This site on a YkgJ family cysteine cluster protein from Eubacteriales poses a mixed chemical problem: nonpolar side chains on its helices and loops lie close to acidic and basic ones. A binder has to cover the greasy surface without burying an unpaired charge. The binder here is a nanobody, with residues numbered sequentially along each chain. Every structure and binding outcome below is predicted, not measured.

Target sequence: MDASKIGELYKKIPESKCDNQCTRCCTNIIQFTPSEKASMGGYEYNGKCSHLIDGKCSIYENRPFVCRIFGTSEILRCDNCIPERFLSEKETEELVHQYVLIKKKRGSNI

Starting nanobody, the first lead: QVQLQESGGGLVQPGGSLRLSCAASGSISSFNLMGWYRQTPGNQRELVATIYTDGTPHYADSLKGRFTISRENAENTVYLQMNSLKPEDTAIYYCKYYEFEGGLPIDPYWGQGTQVTVSS

The two are predicted to dock like this:
Amino acid sequence: MDASKIGELYKKIPESKCDNQCTRCCTNIIQFTPSEKASMGGYEYNGKCSHLIDGKCSIYENRPFVCRIFGTSEILRCDNCIPERFLSEKETEELVHQYVLIKKKRGSNI
Amino acid sequence: QVQLQESGGGLVQPGGSLRLSCAASGSISSFNLMGWYRQTPGNQRELVATIYTDGTPHYADSLKGRFTISRENAENTVYLQMNSLKPEDTAIYYCKYYEFEGGLPIDPYWGQGTQVTVSS
């Protein structure tokens, strides 16, 4: 099931603290897996993420994969995020690849 | 498919300046990340700078103040302005492109590299 596979990926992403003044990832169109949408309590996009409240993510501890990796990777820097450590470029590419495979495997099995 | 064409390398004296260019062509995504890397013999490629489609740049922590990355989206071209060049900046400089799908960088592409030599 994609929920358990996604959860294992989250464990590989360093903890990060982000300043609540940066909203770049919250204003982009992002695709989530169904299990991630469920964990977010739903998702609506109208120029920005529905969970962006007063410049802060209201579901920060339940952020999906994309939201966790931005600001935590050496190649996906955000000046407002301070991770415990930066993921290397190779680590980032590997994690993104694994996430994409989980998405494609579900899509391919329809 | 994306093709990258670097240009602007060459021989320059210490203290000089160069401007590298990388033109991307092919199936260019509307949101992407481009960057510059460099490599000296016997070493791994080193990140120099990246820039998102919105023009937001980031620089390697070890490379302060002398280099500026910028981009021209109408031409899908990124630039690296290198000022106050030092002999240790001598390297092959590579352009890299990540397209984004669903908010994530996928399938990186590399250019062939352009040589920068800083020598008196």
């Amino acid at each position: 099931m994609d929920a358990s596979k996604i959860g294992e990926l989250y464990k590989k992403i360093p903890e990060s603290k982000c300043d609540n003044q940066c909203t770049r990832c919250c204003t982009n169109i992002i695709q989530f897996t169904p299990s991630e949408k469920a964990s977010m309590g739903g998702y609506e996009y109208n120029g920005k993420c529905s969970h962006l409240i007063d410049g802060k993510c209201s579901i920060y501890e339940n952020r999906p994969f994309v939201c966790r990796i931005f600001g935590t990777s050496e190649i996906l820097r955000c000046d407002n995020c301070i991770p415990e450590r930066f993921l290397s470029e190779k680590e980032t590419e590997e994690l993104v690849h694994q996430y994409v495979l989980i998405k494609k495997k579900r899509g391919s099995n329809i | 498919q994306v093709q990258l064409q670097e240009s602007g390398g060459g021989l320059v004296q210490p203290g000089g300046s160069l401007r590298l260019s990388c033109a991307a062509s092919g199936s260019i995504s509307s949101f992407n990340l481009m960057g510059w890397y460099r490599q000296t013999p016997g070493n791994q490629r080193e990140l120099v700078a990246t820039i998102y489609t919105d023009g937001t740049p980031h620089y390697a922590d070890s490379l302060k103040g002398r280099f500026t990355i910028s981009r021209e989206n109408a031409e899908n071209t990124v630039y690296l302005q290198m000022n106050s060049l030092k002999p240790e900046d001598t390297a092959i400089y590579y352009c890299k492109y990540y397209e984004f799908e669903g908010g994530l960088p996928i399938d990186p592409y590399w250019g062939q590299g352009t040589q920068v030599t800083v020598s008196s």

## Step 1: F31L+T56L+L104A+P108G

Annotation for F31L+T56L+L104A+P108G: predicted to be strongly affinity-reducing. No reliable pose emerges. In the lead, binder T56 hydrogen-bonds to target R24, and L104 in CDR3 rests against target F65, V66, V96 and Y99. Alanine would leave that patch underfilled, a plausible cost, though the replacements cannot be separated.

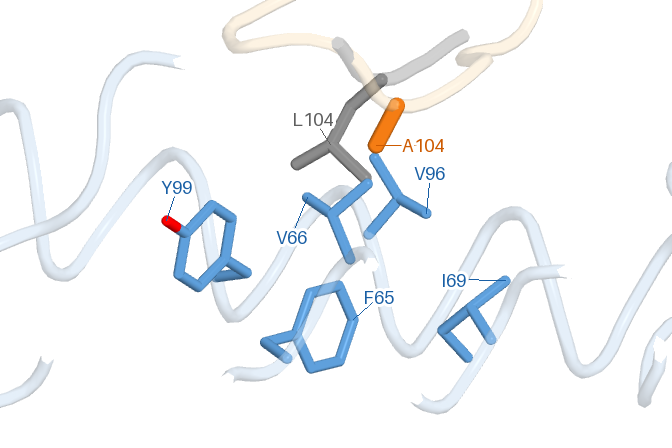
L104A beside target F65, V66, V96 and Y99, with the old side chain gray, the new one orange and target residues blue. In every panel, a dashed line is a polar contact in that particular model; only those that persist from model to model count as bonds in the text.

## Step 2: Y52F+T56G+Y98F+G102N

The binder receives Y52F+T56G+Y98F+G102N, and predicted binding improves. In CDR2, F52 gives up a hydrogen bond to the target R77 backbone but keeps F70 and L76 and adds R24, which G56 largely releases. In CDR3, F98 loses hydrogen bonds to target E89 and E93 while staying against I75. N102 bonds to the target Q31 backbone, as glycine did, and adds contact with I30. Nonpolar packing may outweigh the lost bonds, but no replacement earns the credit alone. This becomes the current lead.

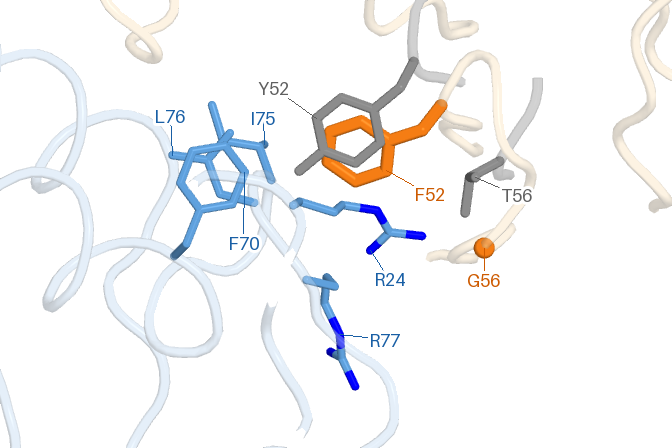
Y52F and T56G near target R24, F70, L76 and R77.

## Step 3: F31W

The F31W variant is predicted to bind about as well as the current lead. The larger CDR1 ring keeps target R24 and also reaches N28 and F70. The added contact brings no evident benefit, and F31 stays.

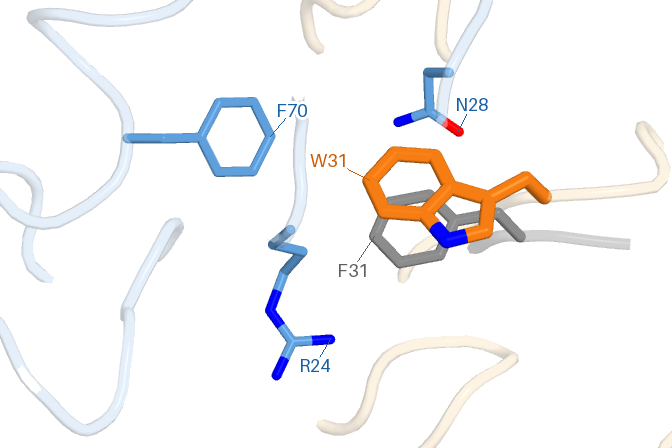
F31W with target R24, N28 and F70.

## Step 4: G103K

Carrying G103K, the modelled complex appears less stable than the current lead. Binder G103 grazes target I30, V66 and F70; lysine finds no lasting partner, and the pose changes. A charge probably suits this nonpolar neighborhood poorly. G103 stays.

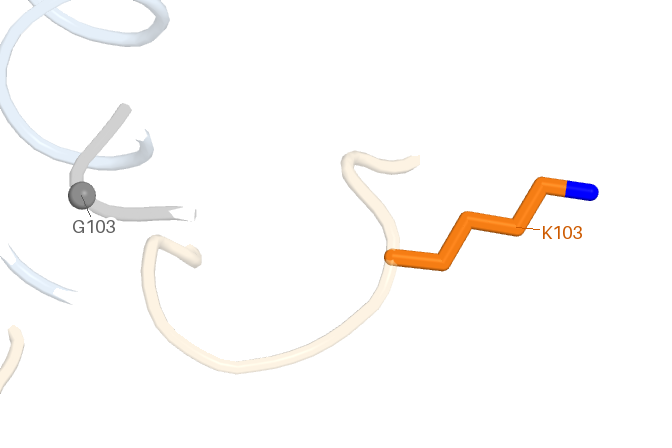
G103K, with the old binder laid onto the new pose and no target residue near enough to draw.

## Step 5: L33M+N102V

Annotation for L33M+N102V: a large predicted loss of affinity. The pair is dropped, with no dependable pose to inspect. In the lead, binder L33 covers target I75 and N102 bonds to the Q31 backbone. Valine's side chain cannot hydrogen-bond, but either replacement could be responsible.

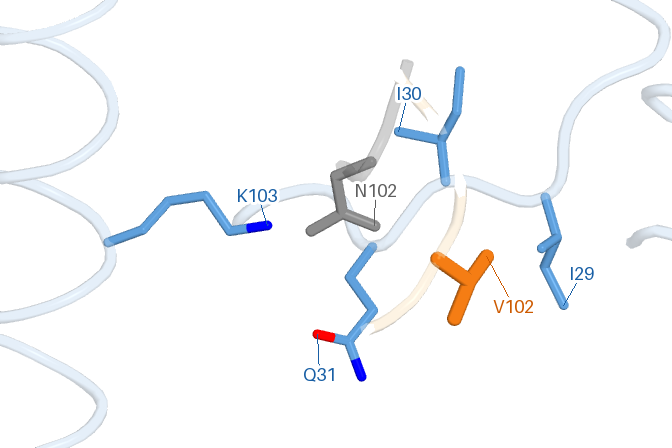
N102V laid onto the earlier design's pose, near target I29, I30 and Q31.

## Step 6: F31L+K96G

With F31L+K96G, predicted binding declines sharply. The variant has no trustworthy placement and is set aside. Binder F31 had lain against target R24, and K96 had formed salt bridges with E89 and E93. Removing the charge that answers those glutamates is the likelier cause, though it is not isolated.

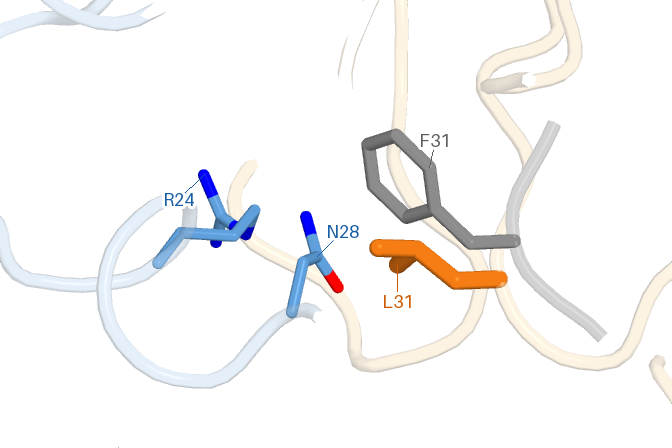
F31L near target R24 and N28.

## Step 7: F31N+F52Y+G55W+N102V

The F31N+F52Y+G55W+N102V variant is expected to be far less able to bind. Its pose is unresolved, and the lead stands. Binder positions 31, 52 and 55 all border target R24 in the lead, so that area changes considerably. The variant also shares N102V with step 5.

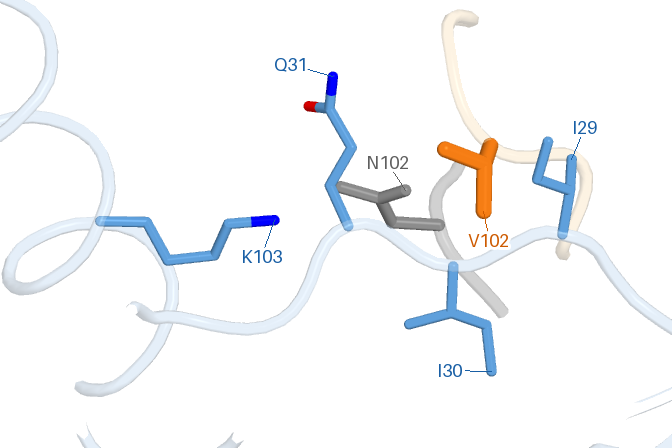
N102V laid onto the earlier design's pose, beside target I30 and Q31.

## Step 8: N102V

Carrying N102V alone, the modelled complex appears much less stable than the current lead. Valine still touches target Q31 but loses the backbone hydrogen bond and I30, and binder L47 leaves target E74. Glycine and asparagine both bond to Q31, and both allow backbone shapes that branched valine resists, which may explain the difference. This replacement could account for steps 5 and 7 as well. N102 stays.

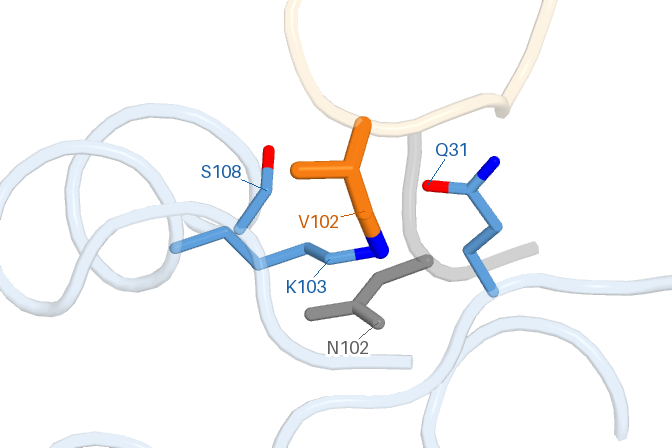
N102V near target Q31 and K103, with the old binder laid onto the new pose.

## Step 9: P108S

Annotation for P108S: predicted to be affinity-enhancing. Neither residue at this CDR3 position holds a steady contact with the target. Elsewhere, binder P105 gains target V96 while L47 loses E74. Removing proline may let the loop settle differently, but the contacts do not clearly explain the gain. This is now the current lead.

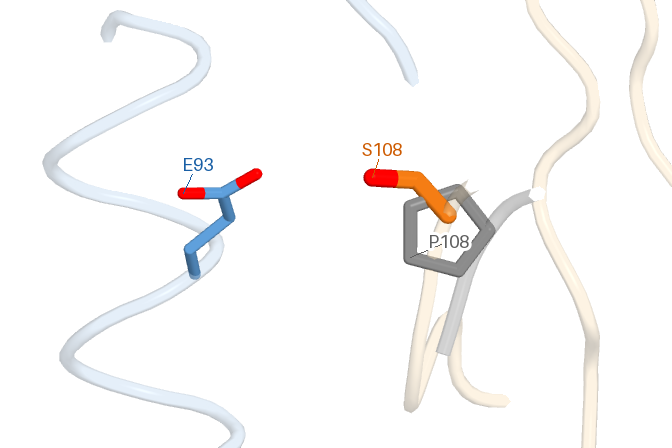
P108S with target E93.

## Step 10: G55W+I106E

The next change is G55W+I106E, and predicted binding declines. Binder G55 and I106 only brush target R24 and V100, respectively. In the variant, W55 lies against target I30, F65, V66 and Y99, and E106 forms a salt bridge with K90. These attractive contacts belong to a different pose, so they do not simply add to the existing interface. Neither replacement is kept.

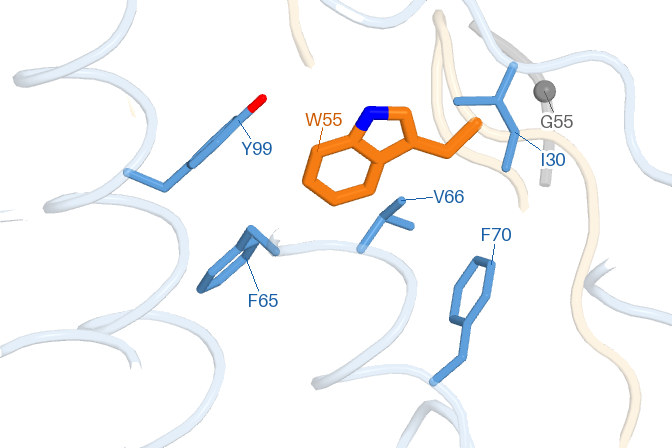
G55W among target I30, F65, V66 and Y99, with the old binder laid onto the new pose.

## Step 11: F31I+L104V

The F31I+L104V variant is predicted to bind less well. Binder I31 loses target R24 and only skims N28. V104 retains target F65, V66 and V96 but no longer reaches Y99. Both smaller side chains give up packing, so either may contribute. The lead is unchanged.

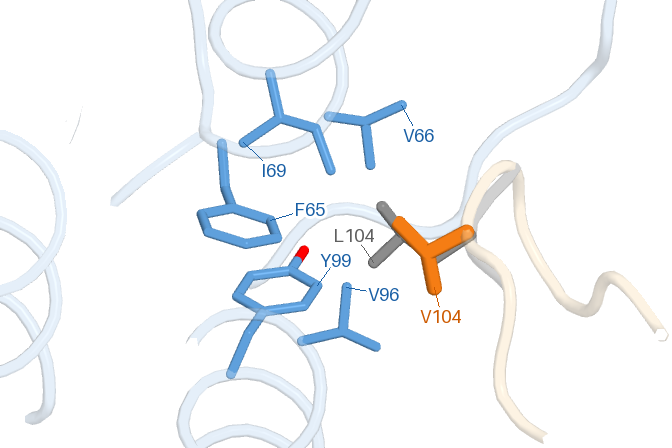
L104V with target F65, V66, V96 and Y99.

## Step 12: I28L

Carrying I28L, the modelled complex appears about as stable as the current lead. Neither isomer at this CDR1 position engages the target consistently, which fits the neutral result. I28 stays.

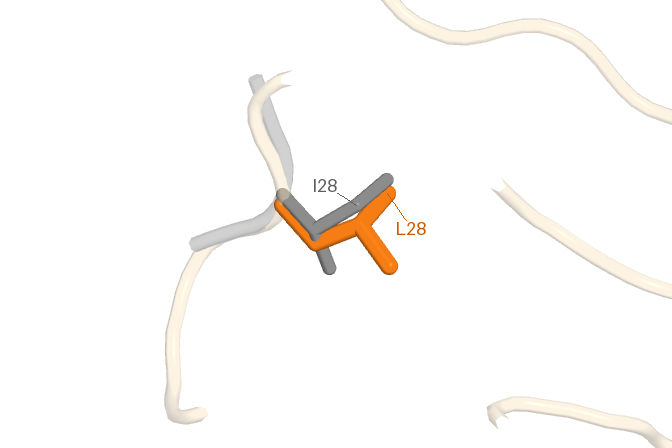
I28L, with no target residue close enough to draw.

## Step 13: P57A+G103L

Annotation for P57A+G103L: affinity-enhancing in the prediction. Binder L103 settles against target N28 and I30, where glycine made only glancing contact. Set beside step 4, this suggests there is room for an uncharged side chain. Position 57 has no steady contact before or after, yet neighboring H58 switches its hydrogen bond from target R77 to D79, so either replacement may help. Both enter the current lead.

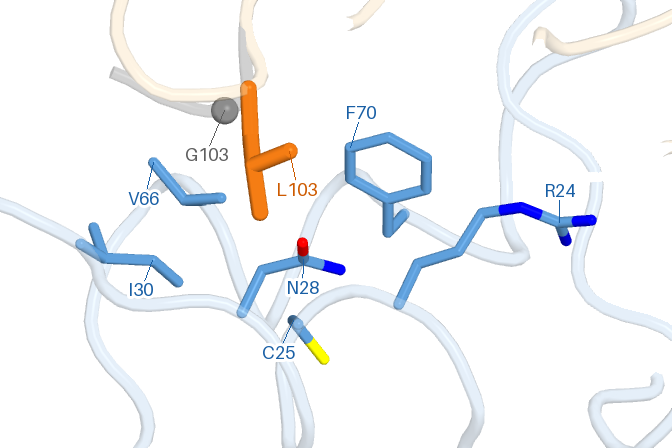
G103L with target N28, I30, V66 and F70.

## Step 14: F100W+N102L+L103W+L104S

CDR3 receives F100W+N102L+L103W+L104S, and predicted binding falls steeply. No credible pose remains, and the set is discarded. In the lead, binder F100 covers target L76, N102 bonds to Q31, L103 meets I30, and L104 fills the patch around V66. Crowding from the tryptophans, a lost hydrogen bond or serine on nonpolar surface could each be to blame.

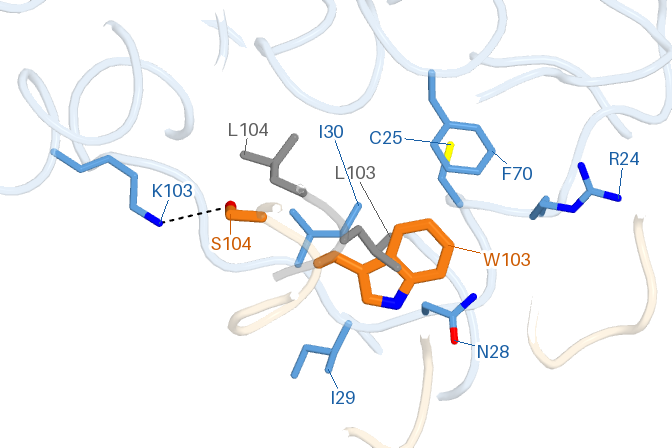
L103W and L104S near target N28, I30 and F70.

## Step 15: F52Y+F98Y+N102G+L103G

The F52Y+F98Y+N102G+L103G variant is expected to bind less well than the current lead. These reversions restore hydrogen bonds from binder Y52 to the target R77 backbone and from Y98 to E89. G102 still bonds to Q31, but the glycines surrender close packing around target N28 and I30. The recovered bonds apparently do not compensate, perhaps because the hydroxyls must first shed water. The lead stands.

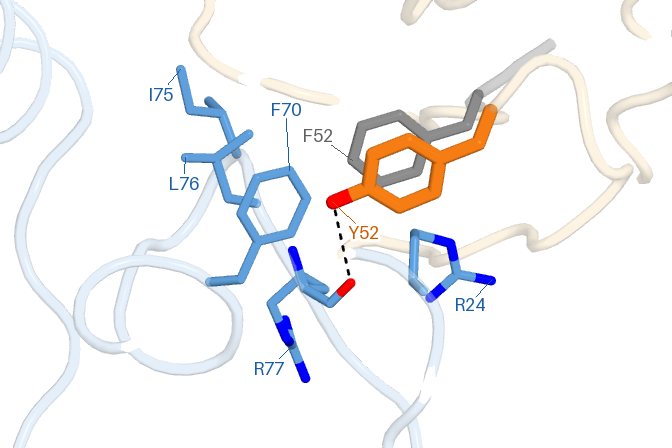
F52Y with target R24, F70, L76 and R77.

## Step 16: H58I+P105L

Carrying H58I+P105L, the modelled complex appears less stable. Binder I58 touches target I75 and R77 but cannot keep histidine's hydrogen bond to D79. L105 makes only light contact, where proline sat snugly on target L76 and V96. Either loss could matter, and neither replacement is kept.

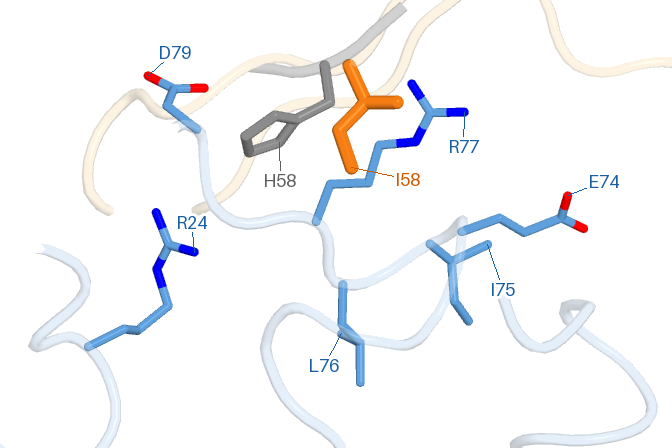
H58I with target I75, R77 and D79.

## Step 17: L104W

Annotation for L104W: predicted to be affinity-reducing. Tryptophan keeps target V66, V96 and Y99 and reaches K103, but loses F65. Binder N102 also shifts, giving up packing against target Q31 and bonding to the I29 backbone. The bulky ring seems to disturb the loop's fit, so L104 stays.

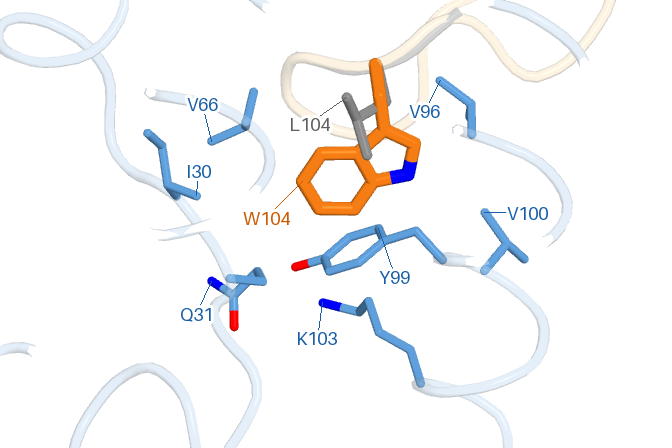
L104W with target V66, V96, Y99 and K103.

## What this target asks of a binder

The best design is the lead from step 13, carrying Y52F+T56G+P57A+Y98F+G102N+G103L+P108S. It is predicted to bind far better than the starting nanobody, with a confidently modelled interface.

Final sequence: QVQLQESGGGLVQPGGSLRLSCAASGSISSFNLMGWYRQTPGNQRELVATIFTDGGAHYADSLKGRFTISRENAENTVYLQMNSLKPEDTAIYYCKYFEFENLLPIDSYWGQGTQVTVSS

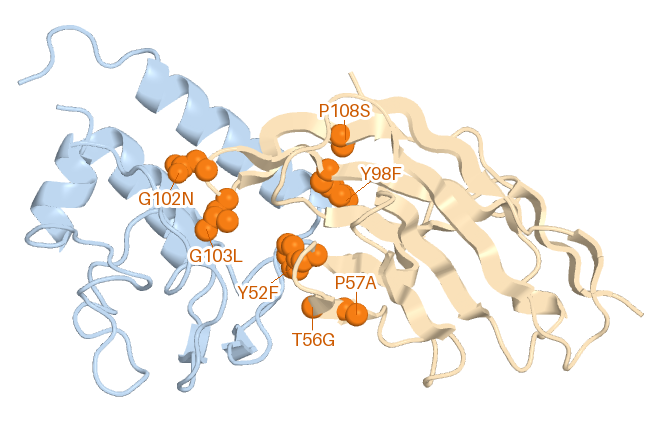
The final complex, with the target pale blue, the binder pale orange and side chains that differ from the start as orange spheres.

The predictions favor a closely fitted nonpolar core. Binder L104 covers target F65, V66, V96 and Y99, and every variant with a smaller or larger residue there fares worse, though only tryptophan is tested alone. L103 meets target N28 and I30, while L33, F52, F98, F100 and P105 cover the surface formed by target F70, I75, L76 and V96. Phenylalanine at 52 and 98 is favored over tyrosine, though only as part of combined changes.

Around that core, the favored designs keep polar partners: binder K96 for target E89 and E93, Y37 for E89, D54 for R24, H58 for D79, and N102 for the Q31 backbone. Of these, only position 102 is probed alone. Away from direct contact, serine is preferred to proline at binder 108.

The predictions argue against valine at binder 102, lysine at 103 and tryptophan at 104, and less directly against removing K96. Extra contacts appear worthwhile only when they preserve the pose and the fit of CDR3.